# Design review: a minibinder against a TlpA family protein disulfide reductase

Target, a TlpA family protein disulfide reductase from Bacteroidota: MMTSFFAHVTALLLVAGTSIYPASSPGSSPGAPAPSRAGQPLAPDFHQADPQGKLVQLSALRGQYVLLDFWASWCPPCRAENPILVQAYHRYQGKKFTILSVSLDHNRAAWLKAVQADGLTWPQVSDLKGWDNAAAARYHIEALPQNYLLDPAGHVVGQNLRGAALEQRLAQLLGN

Starting binder, 68 residues: MQITKEEREAMNSYELIVLWLDSLLEQGLITQEQRDELAEYFEGSENDPEAVEDAFDLVRKVVEENKR

In silico complex, binder last:
Amino acid sequence: MMTSFFAHVTALLLVAGTSIYPASSPGSSPGAPAPSRAGQPLAPDFHQADPQGKLVQLSALRGQYVLLDFWASWCPPCRAENPILVQAYHRYQGKKFTILSVSLDHNRAAWLKAVQADGLTWPQVSDLKGWDNAAAARYHIEALPQNYLLDPAGHVVGQNLRGAALEQRLAQLLGN
Amino acid sequence: MQITKEEREAMNSYELIVLWLDSLLEQGLITQEQRDELAEYFEGSENDPEAVEDAFDLVRKVVEENKR
Repeated sequence: MMTSFFAHVTALLLVAGTSIYPASSPGSSPGAPAPSRAGQPLAPDFHQADPQGKLVQLSALRGQYVLLDFWASWCPPCRAENPILVQAYHRYQGKKFTILSVSLDHNRAAWLKAVQADGLTWPQVSDLKGWDNAAAARYHIEALPQNYLLDPAGHVVGQNLRGAALEQRLAQLLGN
Repeated sequence: MQITKEEREAMNSYELIVLWLDSLLEQGLITQEQRDELAEYFEGSENDPEAVEDAFDLVRKVVEENKR
């Protein structure tokens, strides 16, 4: 007689407590995240070190919108966009939004000087391999700047949002 | 505007600055006179590791002044 086959009371309690379908959460605040749809691509995962050598995993940032930003200190149009990213970060950081910046620098000192000069206070990572950066290779990055907007489940919901287009998209998703 | 891998590998600092200035001119963010003056200011910066930083600071101020 197998009494262990009837652990089913425990499973029922766990099932009742574990329903986590965010798509069943209507009436969220203005700019509520759009539910993931079939066909929206999942952003390829990766990890790289921050300036202190701590590994940052892209998927560990799920639960919030993430702007995945590819840039370099030597890239003038990247540097021109950075103040707009700073403004967006300041405006939305308390509203389930962050940025992850991946640098295609070879030179650590140049990278960190630009991070400080431009006030980039969100997570910053690099493997210092320039265009051979492993995350950039996974995303097939062949020009800078380039970005991807990820929803809280990690799906790509926008690409190459710059300037006013970035501001408008974030307002649409997160509210003013 | 983007800088491609091929452009980066083919260009020194001065050439990158000029490419950026030409893009700003095309976007109407600076005038032809401003583009020419800025390009002249950065002449000889081919091997200057600080030139891109200096260009960012100076050119950004010109673009912001033009928005008034």

The site centres on the target's Trp74, Cys75, Pro76 and Pro77, where a loop runs into a helix, with Trp131 and Glu142 to Pro145 on neighbouring loops. The binder's N-terminal loop lies along target Ala143 and Leu144, and its first helix meets Trp74 and Trp131. Its second helix touches target Pro76, and its fourth reaches Trp74 and Arg79.

All structures and binding effects here are predicted, not measured, and may be mistaken. Each variant is made from and compared with the reference, the best design so far, which at first is the starting binder.

1. The Ile3→Tyr variant is predicted to bind far less tightly than the reference. Ile3, in the binder's N-terminal loop, rests against target Pro77 and makes a backbone-to-backbone hydrogen bond with Leu144. With tyrosine, the binder cannot be placed reliably. The large, polar-tipped ring may not fit this nonpolar spot, though there are no dependable new contacts to confirm it.

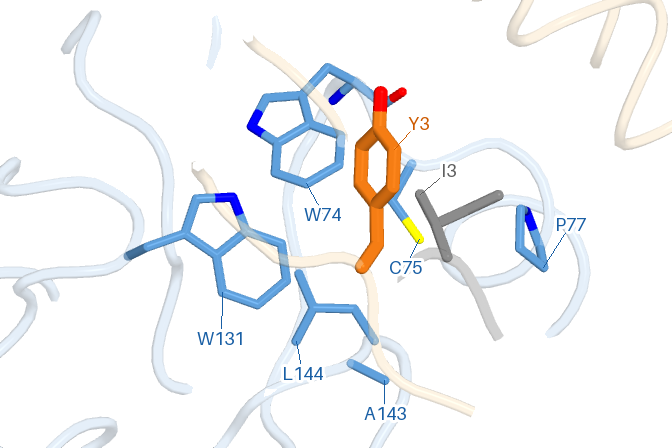
Ile3→Tyr, laid onto the reference pose, with the old side chain in gray, the new one in orange, and target Trp74, Cys75, Pro77, Trp131, Ala143 and Leu144 in blue. In every panel, a dashed line is a polar contact in that particular model; the text goes by what most predictions agree on, which may be fewer bonds.

2. Adding Ile3→Phe to the binder should make binding weaker. Again the position of the binder is uncertain, so the fate of its contacts with target Pro77 and Leu144 is unknown. Phenylalanine lacks tyrosine's hydroxyl and costs less, which suggests that both the ring and the polar group are unwelcome.

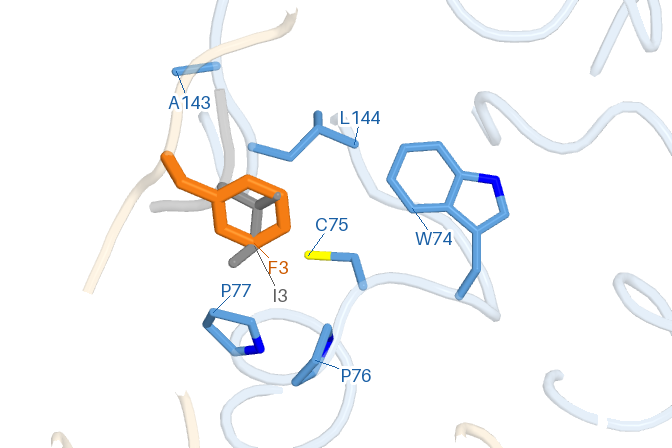
Ile3→Phe among target Trp74, Cys75, Pro76, Pro77, Ala143 and Leu144.

3. On this prediction, Ile3→Gln would make binding much weaker. No trustworthy arrangement of the complex emerges. Glutamine is flexible and slimmer than an aromatic residue, so bulk is unlikely to be the only constraint here. Its amide is probably a poor substitute for hydrocarbon against target Pro77.

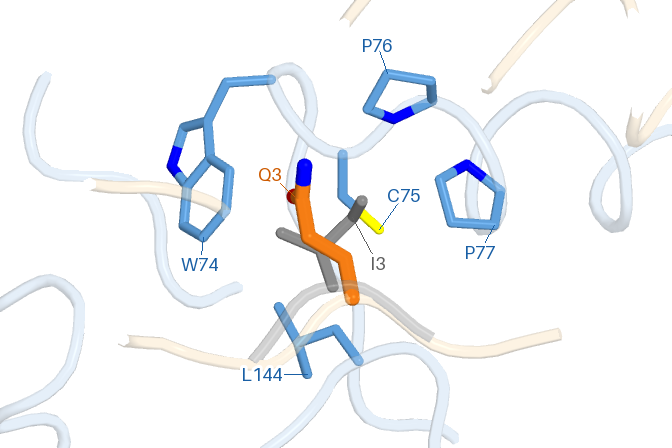
Ile3→Gln beside target Trp74, Cys75, Pro76, Pro77 and Leu144.

4. Probably, Ile3→Leu leaves the binder holding the target about as tightly in the modelled complex. Leucine keeps the contact with target Pro77 and the backbone bond to Leu144, and also reaches Trp74. Binder Trp20, Leu24 and Phe56 pick up target Arg79, Ala80 and Trp74 respectively, while binder Glu53 loses its salt bridge to Arg79. An aliphatic side chain of the same size seems to serve equally well, and Ile3 stays.

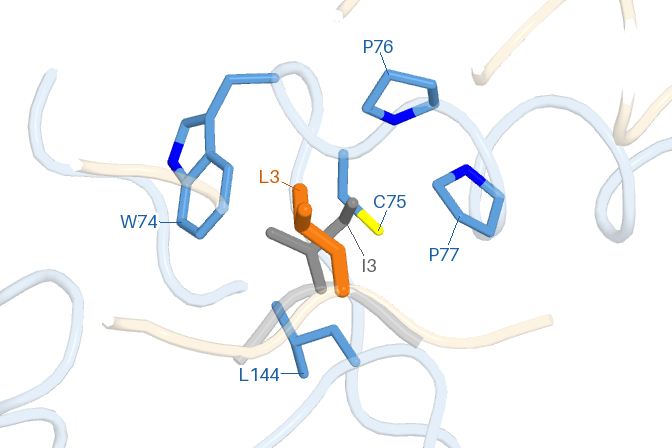
Ile3→Leu with target Trp74, Cys75, Pro76, Pro77 and Leu144.

5. Variant Trp20→Ile, modelled against the target, shows essentially no change in affinity. Position 20, on the binder's second helix, touches target Pro76 with either side chain. The binder shifts, bringing its Leu19 against Pro76 too. The large indole appears dispensable for covering this proline, but the edit is not kept.

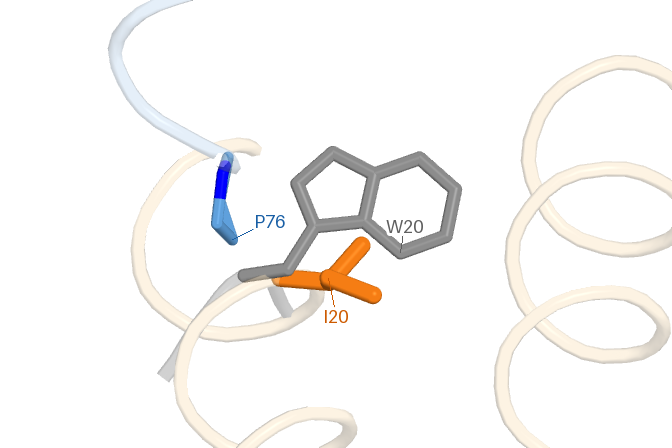
Trp20→Ile at target Pro76, with the reference binder laid onto the new pose.

6. The complex with the Lys5→Ile variant is predicted to be about as tight as the reference. On the binder's first helix, isoleucine lies against target Trp131 as lysine does, but the backbone bond to Glu142 disappears. As the binder moves, its Ile3 meets target Cys75, its Leu19 meets Pro77, and its Arg8 bonds to the Trp74 backbone, while its Glu53 parts from Arg79. These changes may cancel, and Lys5 stays.

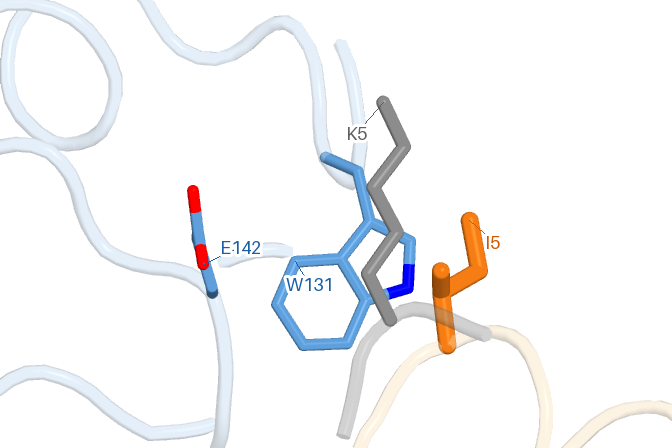
Lys5→Ile near target Trp131 and Glu142.

7. Adding Gln2→Thr is expected to make binding much tighter. In the binder's N-terminal loop, Gln2 touches target Ala143 and Leu144 and hydrogen-bonds to the Pro145 backbone; threonine keeps only Leu144. The binder resettles with its Leu19 over target Pro76 and Pro77 and its Arg8 bonded to the Trp74 backbone. It gives up the links from its Lys5 to Glu142 and its Glu53 to Arg79. The shorter side chain may let the second helix sit better on the prolines. This variant becomes the reference.

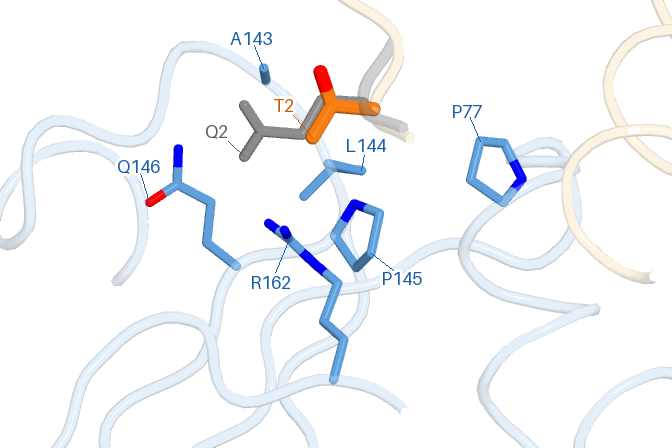
Gln2→Thr with target Pro77, Ala143, Leu144, Pro145, Gln146 and Arg162.

8. On this prediction, Ser23→Met would make little difference to binding. Ser23, on the binder's second helix, touches target Pro77, and methionine extends to Pro76 as well. In the shifted complex, binder Thr4 meets target Ala143, and Lys5 and Glu53 regain their links to target Glu142 and Arg79. However, binder Leu19 leaves Pro77, Leu24 leaves Ala80, and Arg8 loses its hydrogen bond. The exchange appears even, and Ser23 stays.

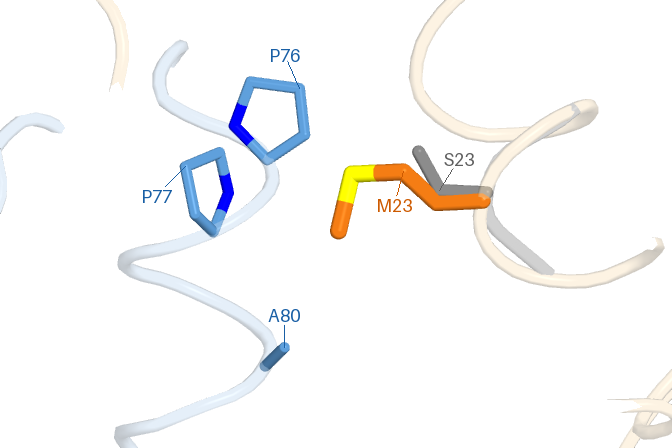
Ser23→Met near target Pro76, Pro77 and Ala80, with the reference binder laid onto the new pose.

9. Ile3→Val is expected to leave the binder holding the target far less tightly. In the reference, binder Ile3 now rests on target Cys75; valine keeps the Leu144 backbone bond but touches Pro77 instead. The binder moves, its Leu19 leaving both prolines and its Arg8 losing the hydrogen bond, although its Thr4, Lys5 and Glu53 gain the contacts seen in variant 8. One carbon smaller, valine may be too short to fill the space that isoleucine or leucine occupies.

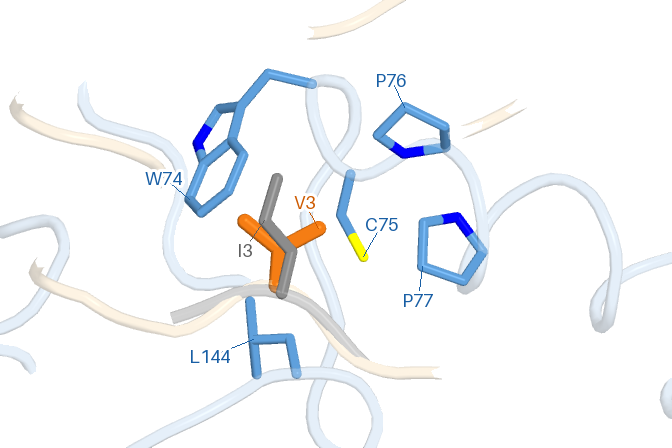
Ile3→Val among target Trp74, Cys75, Pro76, Pro77 and Leu144.

10. Variant Gln27→Asp, modelled against the target, shows a loss in affinity. Gln27, on the binder's second helix, hydrogen-bonds to target Glu81, whereas aspartate finds no lasting partner. It is shorter, lacks the amide donor and shares the glutamate's charge, any of which could explain the loss. The binder also shifts: its Leu19 contacts and Arg8 hydrogen bond go, while its Ile3, Thr4 and Lys5 pick up target Pro77, Ala143 and Glu142.

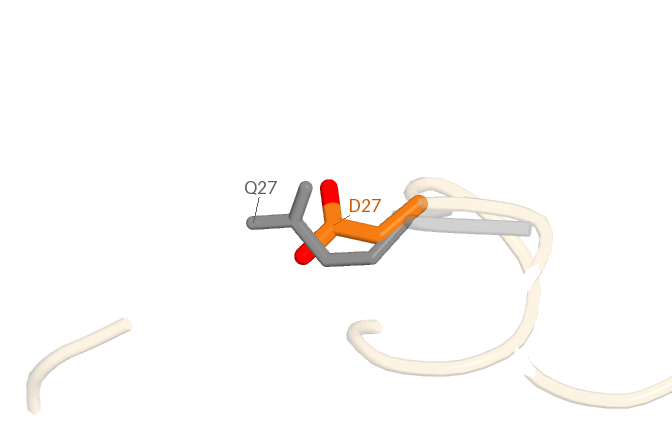
Gln27→Asp, with the reference binder laid onto the new pose and no target residue near enough to draw.

11. The Glu53→Ile variant is predicted to bind far less tightly than the reference. Glu53, on the binder's fourth helix, now forms a salt bridge with target Lys113. Isoleucine touches Lys113 and Ala110 but cannot pair with the charge, a likely source of the loss. Binder Leu19 also leaves the prolines and Arg8 loses its hydrogen bond, while Thr4 and Lys5 engage target Ala143 and Glu142.

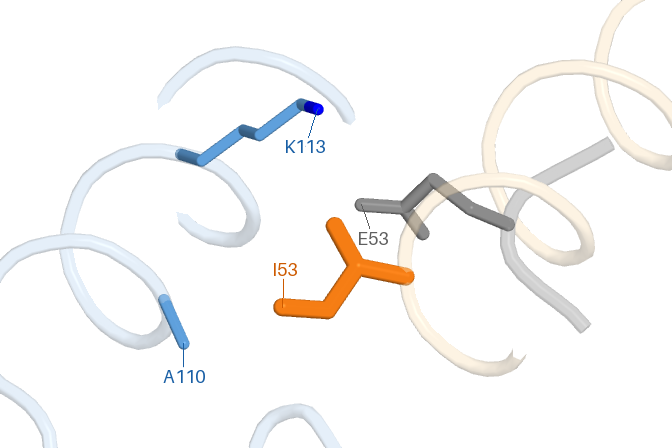
Glu53→Ile beside target Ala110 and Lys113.

12. Adding Lys67→Met is expected to make binding tighter. Lys67, at the end of the binder's fourth helix, only grazes target Pro83. Methionine settles against both Pro83 and Gln87, with no contact changes elsewhere. A flexible, uncharged side chain plausibly suits the proline ring better than a charged one. Met67 joins Thr2 in the reference.

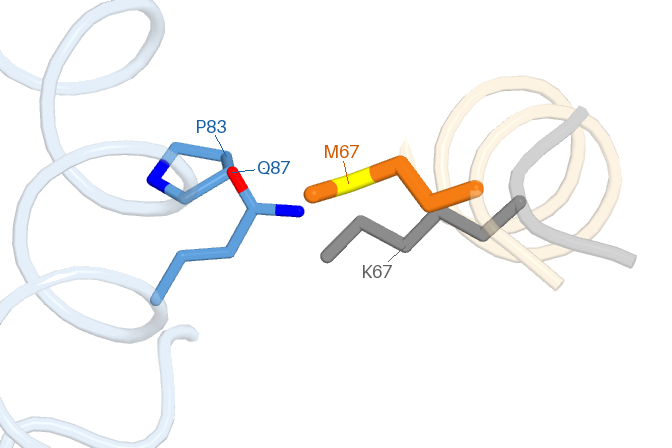
Lys67→Met at target Pro83 and Gln87, with the previous binder laid onto the new pose.

13. On this prediction, Leu19→Trp would make binding weaker. Both side chains reach target Pro76 and Pro77 from the binder's second helix, but the binder sits differently with tryptophan. Its Trp20 loses target Ala80, its Ser23 loses Pro77, and its Arg8 loses the Trp74 hydrogen bond. New contacts from binder Thr4, Lys5 and Leu16 to target Ala143, Glu142 and Trp74 do not compensate. The indole may lever its neighbours away from the surface.

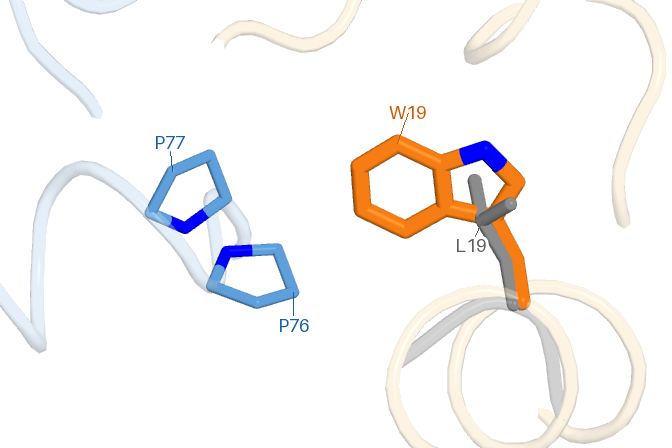
Leu19→Trp over target Pro76 and Pro77, with the reference binder laid onto the new pose.

14. Ser23→Phe probably leaves the binder holding the target much less tightly, as modelled. Serine touches target Pro77, whereas phenylalanine lands on Ala80. Binder Leu19 comes off both prolines and Arg8 loses its hydrogen bond, while Ile3, Thr4 and Lys5 gain target Trp74, Ala143 and Glu142. Since methionine is tolerated here, the difficulty is more likely the rigid ring than size alone.

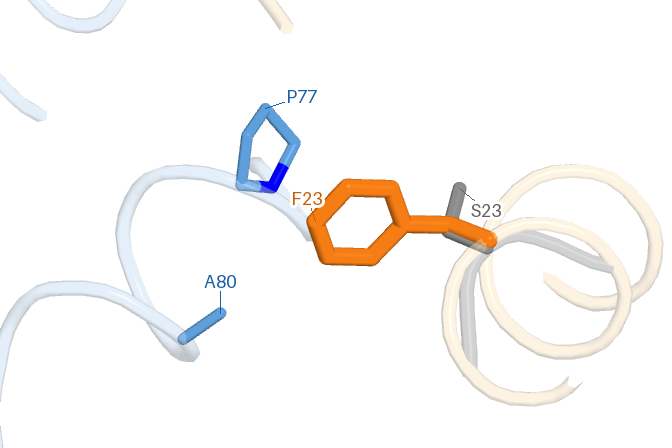
Ser23→Phe near target Pro77 and Ala80, with the reference binder laid onto the new pose.

15. Variant Trp20→Leu, modelled against the target, shows a large gain in affinity. Binder Trp20 spans target Pro76 and Ala80; leucine keeps only Pro76, and binder Phe56 joins it there as the complex adjusts. Binder Arg8 loses its hydrogen bond and Met67 leaves target Pro83. The smaller residue may let the helices close around Pro76. Isoleucine brings no gain in variant 5, so leucine's shape, its preference for helices or the intervening edits may also matter. Leu20 is carried forward.

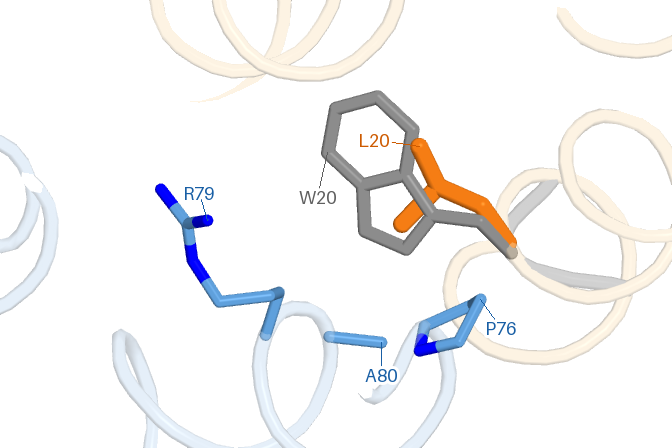
Trp20→Leu with target Pro76, Arg79 and Ala80, the previous binder laid onto the new pose.

16. The complex with the Arg8→Leu variant is predicted to be about as tight as the reference. Either side chain lies against target Trp74 from the binder's first helix, and a shift brings binder Met67 against target Gln87. Arginine seems to contribute mainly nonpolar contact here, which leucine can also supply. Arg8 stays.

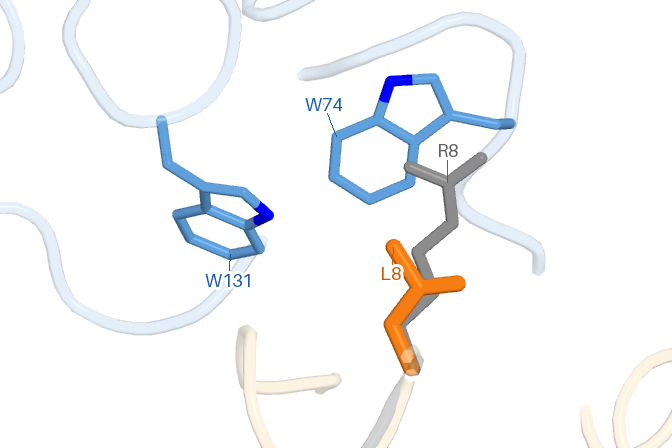
Arg8→Leu beside target Trp74 and Trp131.

The best design overall is variant 15, Gln2→Thr/Trp20→Leu/Lys67→Met, which is predicted to bind far more tightly than the starting binder.

Its sequence: MTITKEEREAMNSYELIVLLLDSLLEQGLITQEQRDELAEYFEGSENDPEAVEDAFDLVRKVVEENMR

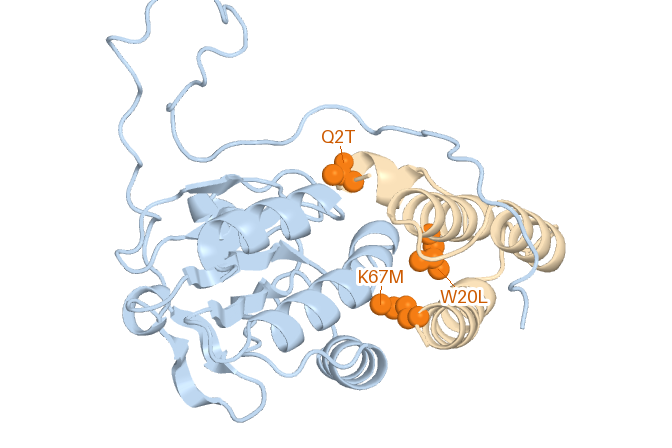
The whole final complex, target in pale blue and binder in pale orange, with the side chains from Gln2→Thr/Trp20→Leu/Lys67→Met as orange spheres.

The predictions favor a binder that covers target Pro76 and Pro77 with closely fitting, mostly aliphatic side chains. Binder Leu16, Leu19, Leu20 and Phe56 surround Pro76, while Met1, Leu19 and Ser23 meet Pro77. In the binder's N-terminal loop, threonine is favored over glutamine at position 2, and position 3 needs isoleucine or leucine, with its backbone bonded to target Leu144. Binder positions 5 and 8 lie on target Trp131 and Trp74 and accept either the long basic residues or the aliphatic ones tried.

Further along the target helix, binder Leu24, Leu29 and Val63 cover Ala80, Pro83 and Ile84, though none is varied here. Methionine is favored over lysine at binder position 67, although its contacts are not steady in the final complex. Target charges appear to want partners: a hydrogen-bond donor at binder position 27 for Glu81, and an acid at 53, whose salt bridge to Lys113 is nevertheless missing from the final complex. Binder Arg60, also untested, pairs with target Asp118 but sits near the like charge of Arg79.

The predictions argue against aromatic, polar or shorter residues at binder position 3, tryptophan at 19 or 20, phenylalanine at 23, aspartate at 27 and isoleucine at 53. They favor a good fit over the prolines above added bulk, and both large predicted gains come from smaller side chains.